Let's begin with a glutamine. It sits on our target just where a helix gives way to a loop, in a site that mixes hydrophobic side chains with lysines, glutamates and an arginine. The protein is an ArsR family transcriptional regulator from Dictyoglomus, and the binder is a nanobody of 119 residues.

Here is the target: MPKKENYTALSDEALQNMSDILKILAHPLRIKLIFILAQNSATVSDLLKILNVRQPNLSQHLTLLKRVKLLKTKREGKSVYYQLSHPEIRDLLESINEITKEIQR

And here is the starting nanobody: QVQLQESGGGLVQPGGSLRLSCAASGFSFDLYGMSWVRQAPGEGREWVSTIIAFTNITYYADSVKGRFTIARDNVKNTLYLLMDSLKSDDTAVYYCARGWGDERKYAYWGQGTQVTVSS

Numbering runs sequentially along each chain, without an antibody scheme. Every structure I describe, and everything I call an effect on binding, is computed rather than measured. Each variant is made from, and compared with, the best design so far, which I call the working design.

We first take F54E in CDR2 together with W100Q in CDR3. Relative to the starting design, this variant is predicted to bind worse. Neither molecule can be placed reliably on the target, so there are no contacts to explain why. Both substitutions trade an aromatic ring for a polar side chain, which may remove useful surface, but we cannot divide the blame.

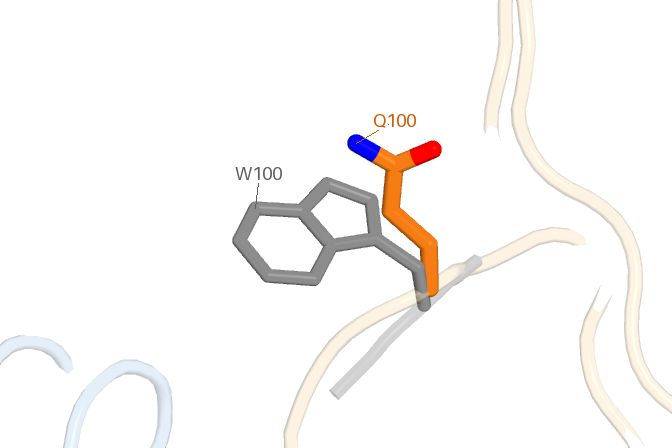
W100Q, with the old binder laid onto the new pose and no target residue near enough to draw; close-ups show the old side chain in gray, the new in orange and target residues in blue. Dashes in these pictures mark polar contacts in a single prediction; the description keeps to bonds found in a majority of the models.

Now take W100F alone. Checked in silico, it looks like a downgrade. Again we have no dependable pose. Phenylalanine keeps the position aromatic, so the result suggests that tryptophan's larger ring system, or its ring NH, matters. We stay with the starting design.

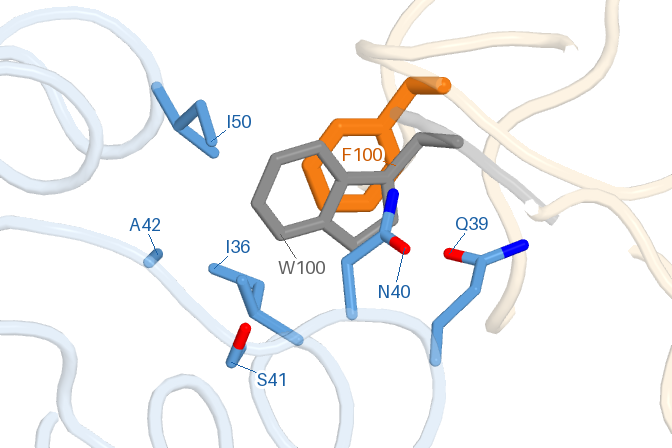
W100F, with target residues I36, Q39, N40, S41, A42 and I50.

Next come D30E in CDR1 and T55Y in CDR2. Predicted binding after this pair is stronger, and we now have a pose reliable enough to read. The binder's E30 forms a salt bridge with target K101, while its Y55 hydrogen-bonds to target K32 and rests against target L51. Both new side chains reach farther than the old ones, and either could account for the gain. The pair goes into the working design.

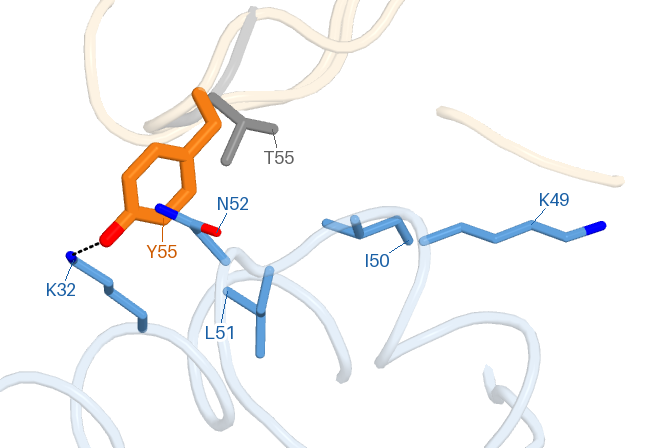
T55Y, with target residues K32, K49, I50, L51 and N52.

Staying in CDR2, we try I52F. This variant's modelled affinity for the target increases. The old isoleucine lies against target I50, and so does the new phenylalanine. With the partner unchanged, my inference is that a broad ring covers that hydrophobic side chain better than a branched chain does. We carry F52 forward.

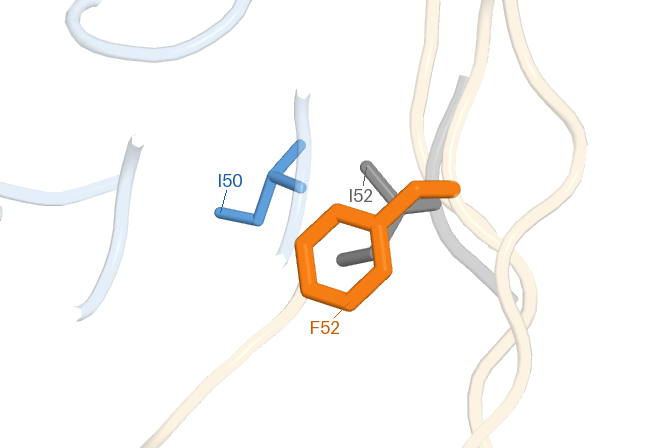
I52F, with target residue I50.

At the base of CDR3 we have R98Y. Once it is in the sequence, affinity is expected to be much higher. The old arginine sits close to target R90, putting two positive charges together. The tyrosine instead hydrogen-bonds to R90 and leans on target Q39, the glutamine we began with. Exchanging a repulsion for favorable contacts plausibly explains the gain, which comes even though binder S28 and L31 lose touch with target N97. Y98 joins the working design.

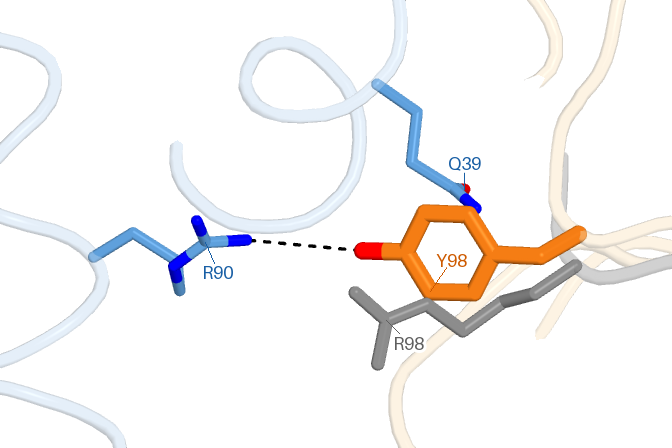
R98Y, with target residues Q39 and R90.

The next variant combines Y55D and W100R. Relative to the working design, it is predicted to bind worse. At binder position 55, tyrosine's hydrogen bond and packing give way to a salt bridge with target K32 and a hydrogen bond to the backbone of target N52. At position 100, the tryptophan nestles among target I36, Q39, N40, A42 and I50 and hydrogen-bonds to the I36 backbone. Arginine bonds to the backbone of target N40 and S41 instead, but keeps the packing only with N40 and I50. There are smaller changes elsewhere too, and this variant alone cannot tell us which substitution is costly.

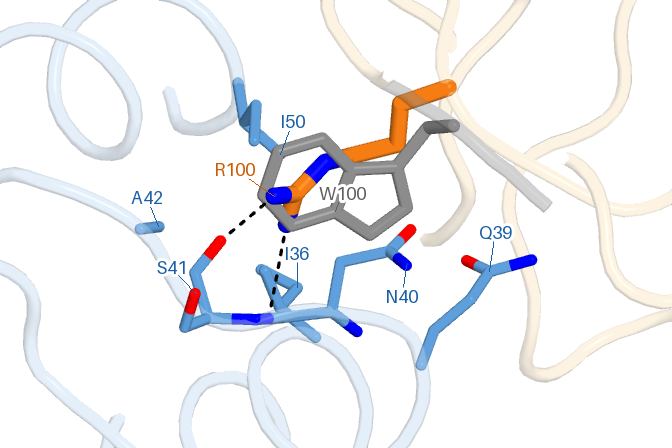
W100R, with target residues I36, Q39, N40, S41, A42 and I50.

Now consider Y55D by itself. In silico, this looks like an upgrade. The aspartate gives up the ring's contacts with target K32 and L51 and makes a salt bridge to K32, while binder L31 regains its contact with target N97. Pairing with the lysine's charge seems to be worth more than the lost packing. That also points to W100R as the likely liability in the previous pair. The working design takes D55 and keeps W100.

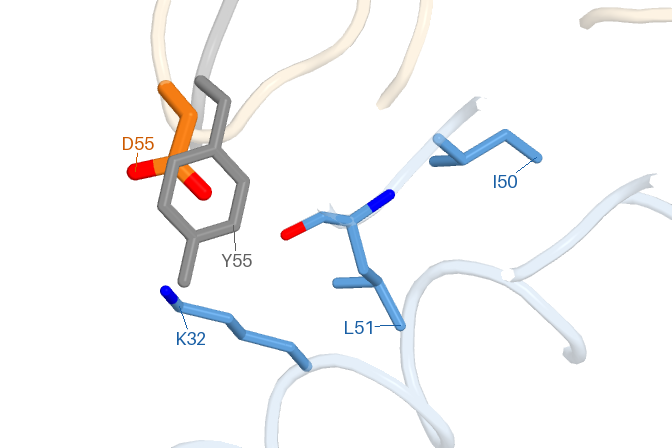
Y55D, with target residues K32, I50 and L51.

Next door in CDR2 is F54L. Computed binding after this substitution is far weaker. Phenylalanine lies against both K32 and I36 of the target, whereas leucine reaches only K32, and the nanobody shifts its position. Leucine is hydrophobic too, so that property alone is apparently insufficient, and the ring may help hold the binder in place. F54 stays.

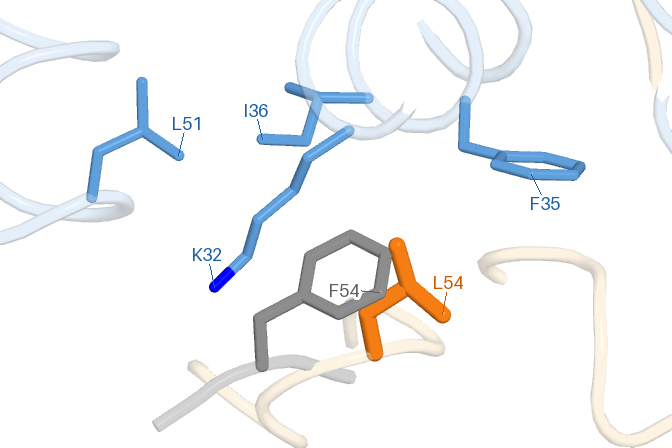
F54L, with target residues K32, F35, I36 and L51.

At the same position we try F54Y. This variant's predicted affinity decreases, though less severely. Tyrosine keeps the contacts with target K32 and I36. Elsewhere, binder I57 comes away from target I50, and binder W100 picks up target D46. These changes offer no clear explanation, but perhaps the added hydroxyl is awkward in a partly hydrophobic spot. We keep the phenylalanine.

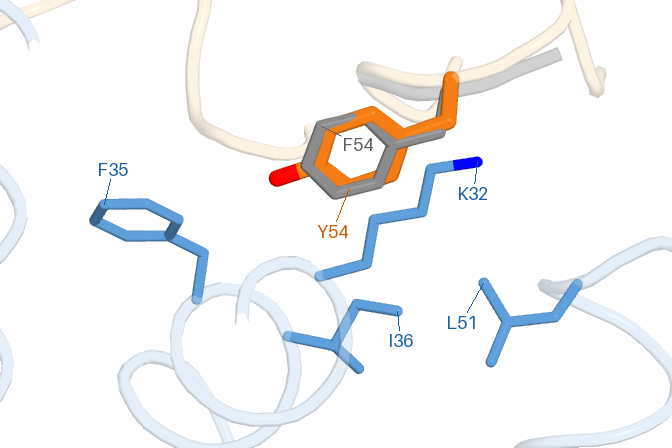
F54Y, with target residues K32, F35, I36 and L51.

Back in CDR3, we pair Y98S with W100H. With both in the sequence, affinity is expected to be much lower. Serine only grazes target Q39, where the tyrosine lies against it. Histidine preserves tryptophan's hydrogen bonds to target I36 and N40 and still sits against Q39 and N40, but loses the packing with I36, A42 and I50. Since those hydrogen bonds survive, lost contact surface is the likely cost, though we cannot apportion it between the two positions. Neither substitution is kept.

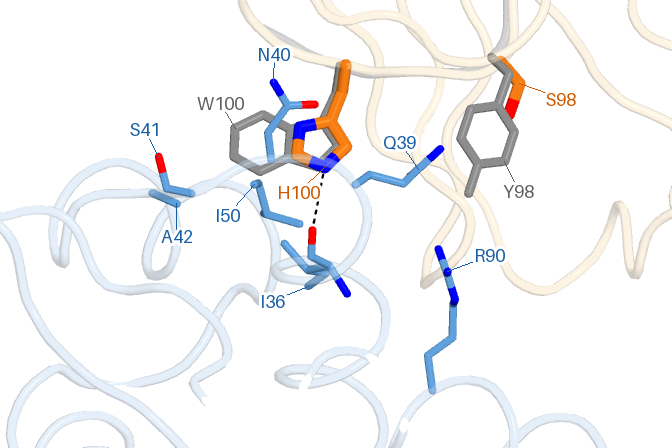
W100H and Y98S, with target residues I36, Q39, N40, S41, A42, I50 and R90.

Then we have G33W in CDR1 together with W100K. Compared with the working design, this variant is predicted to bind far worse. The new W33 retains glycine's backbone hydrogen bond to target Q39, presses against that residue, and adds hydrogen bonds to Q39 and N40. But K100 loses all of the old tryptophan's contacts and lands near the positive charge of target R90. Binder Y32 also leaves target F35, and binder Y98 leaves Q39. The added contacts evidently do not make up for the losses, and we set the pair aside.

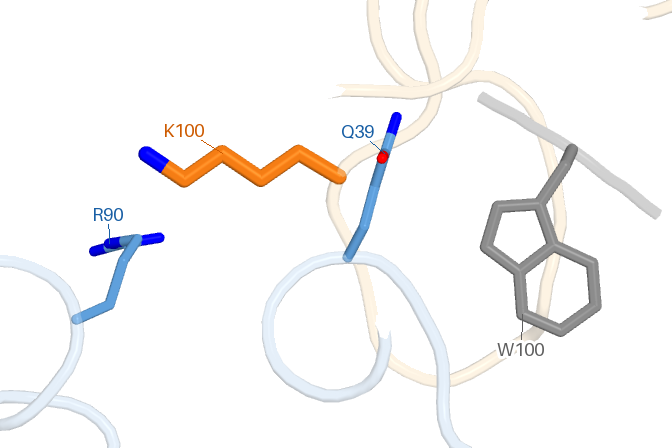
W100K, with the old binder laid onto the new pose and target residues Q39 and R90.

Our next pair is Y59Q in CDR2 and G99S in CDR3. Checked in silico, it looks like a major downgrade. In the working design, Y59 lies along target K49 and hydrogen-bonds to its backbone, while G99 just brushes target Q39. The variant has no trustworthy pose, so I can only suggest causes: losing the ring may release an anchor, or serine may disturb a loop shape that glycine allows. The working design is unchanged.

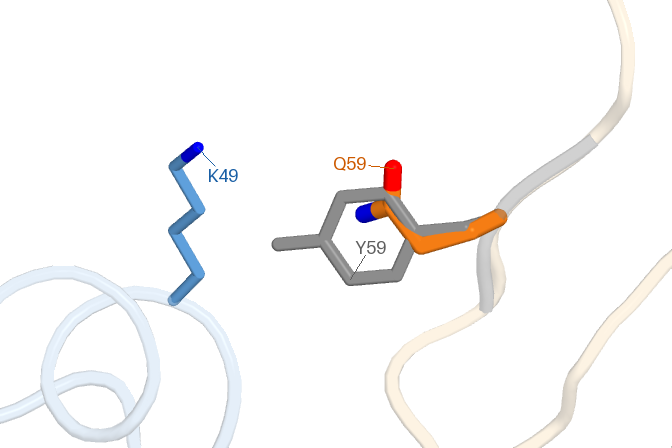
Y59Q, with the variant laid onto the earlier design's pose and target residue K49.

Over in CDR1, we try Y32F. Modelled binding after this substitution is about the same. Either ring sits against target F35, Q39, R90 and E94. Removing the hydroxyl costs a hydrogen bond to E94, but binder S28 now touches and hydrogen-bonds to that glutamate. So the ring may do most of the work, or S28 may be compensating. With no clear gain, we retain Y32.

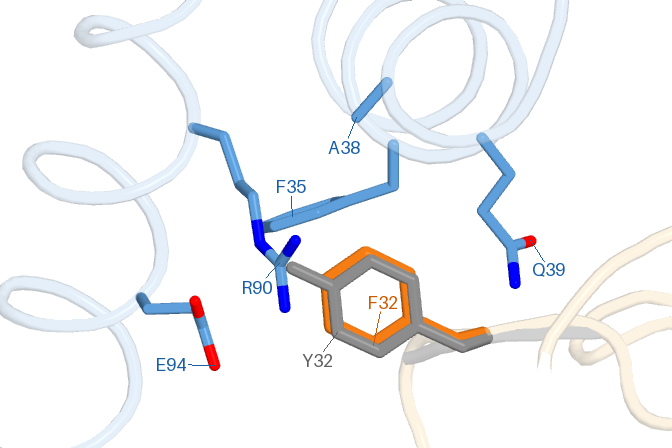
Y32F, with target residues F35, A38, Q39, R90 and E94.

Now take W100K on its own. This variant's computed affinity falls sharply. The lysine abandons tryptophan's place between target I36 and I50, lying instead against target R90 and forming a salt bridge with target E94. Binder Y98 again loses target Q39. New hydrogen bonds appear elsewhere, yet a flexible, charged chain seems a poor replacement for a broad ring here. This substitution could by itself explain the result of its pairing with G33W, so the effect of G33W remains open. W100 stays.

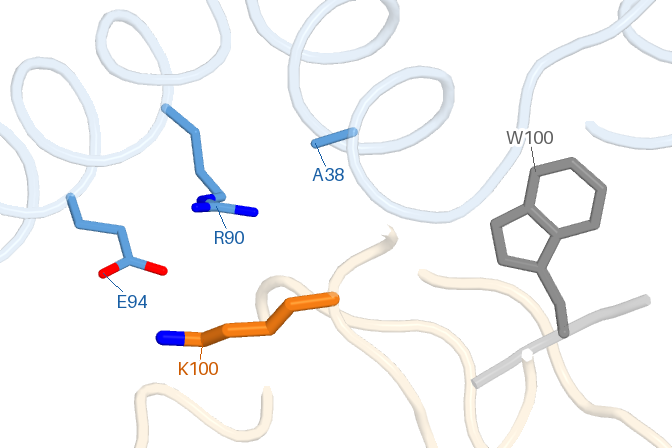
W100K, with the old binder laid onto the new pose and target residues A38, R90 and E94.

Returning to CDR2, we have Y59E. Once it is in place, affinity is predicted to be much lower. You might expect a glutamate to pair with target K49, but it makes only glancing contact. The tyrosine's packing and its hydrogen bond to the K49 backbone both disappear. This lysine seems better served by a long aromatic side chain than by an opposite charge, and we keep Y59.

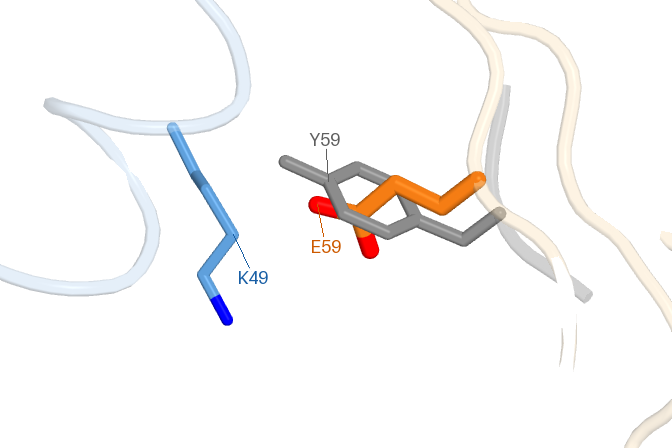
Y59E, with target residue K49.

In CDR3, Y98R restores the starting residue. Relative to the working design, it is predicted to bind worse. In the current pose, the tyrosine rests on target Q39 and no longer shows its hydrogen bond to target R90. Arginine forfeits the Q39 contact and brings positive charge back beside R90, which also loses its contact with binder Y32. That agrees with our earlier reading of this position, so Y98 stays.

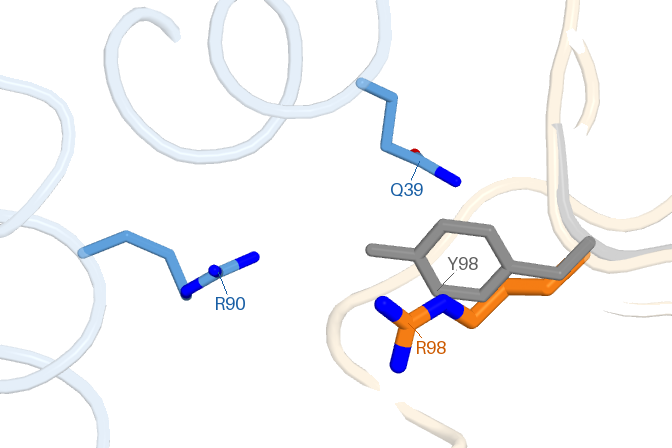
Y98R, with target residues Q39 and R90.

The best design overall is therefore the one we reach with Y55D alone. It differs from the start by D30E, I52F, T55D and R98Y, it is predicted to bind far better, and its interface is modelled with confidence.

Here is its sequence: QVQLQESGGGLVQPGGSLRLSCAASGFSFELYGMSWVRQAPGEGREWVSTIFAFDNITYYADSVKGRFTIARDNVKNTLYLLMDSLKSDDTAVYYCAYGWGDERKYAYWGQGTQVTVSS

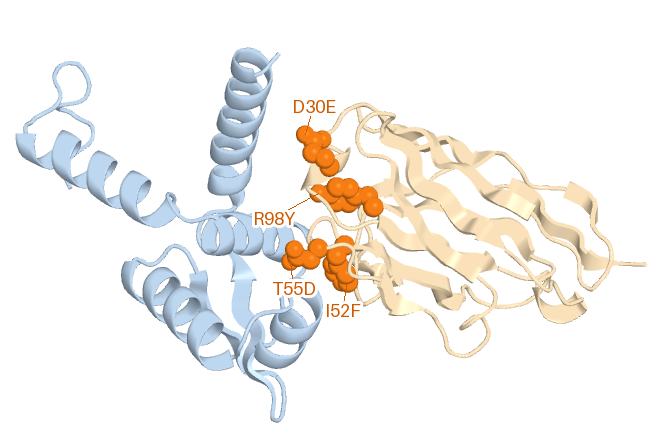
The whole final complex, with the target in pale blue, the binder in pale orange and the side chains that differ from the start as orange spheres.

So what does this target want from a binder? The predictions favor aromatic side chains gathered around its Q39. On the binder, that means tryptophan at 100, spanning target I36 to I50 and hydrogen-bonding to the backbone, tyrosine at 98, and either tyrosine or phenylalanine at 32. The backbone of binder G33 adds a hydrogen bond to the same glutamine. In CDR2 they favor phenylalanine at 52 against target I50, phenylalanine at 54 against target K32 and I36, and tyrosine at 59 along target K49.

They favor negative charge in particular places: aspartate at binder position 55 facing target K32, and possibly glutamate at 30 facing target K101, although that substitution is never tested alone and also sits near target E98. They disfavor arginine at 98 beside target R90, a smaller ring or a positive side chain at 100, leucine or tyrosine at 54, and glutamate at 59. Trading a ring for a charge pays off in these predictions at 55, but at 59 and 100 they favor keeping the ring.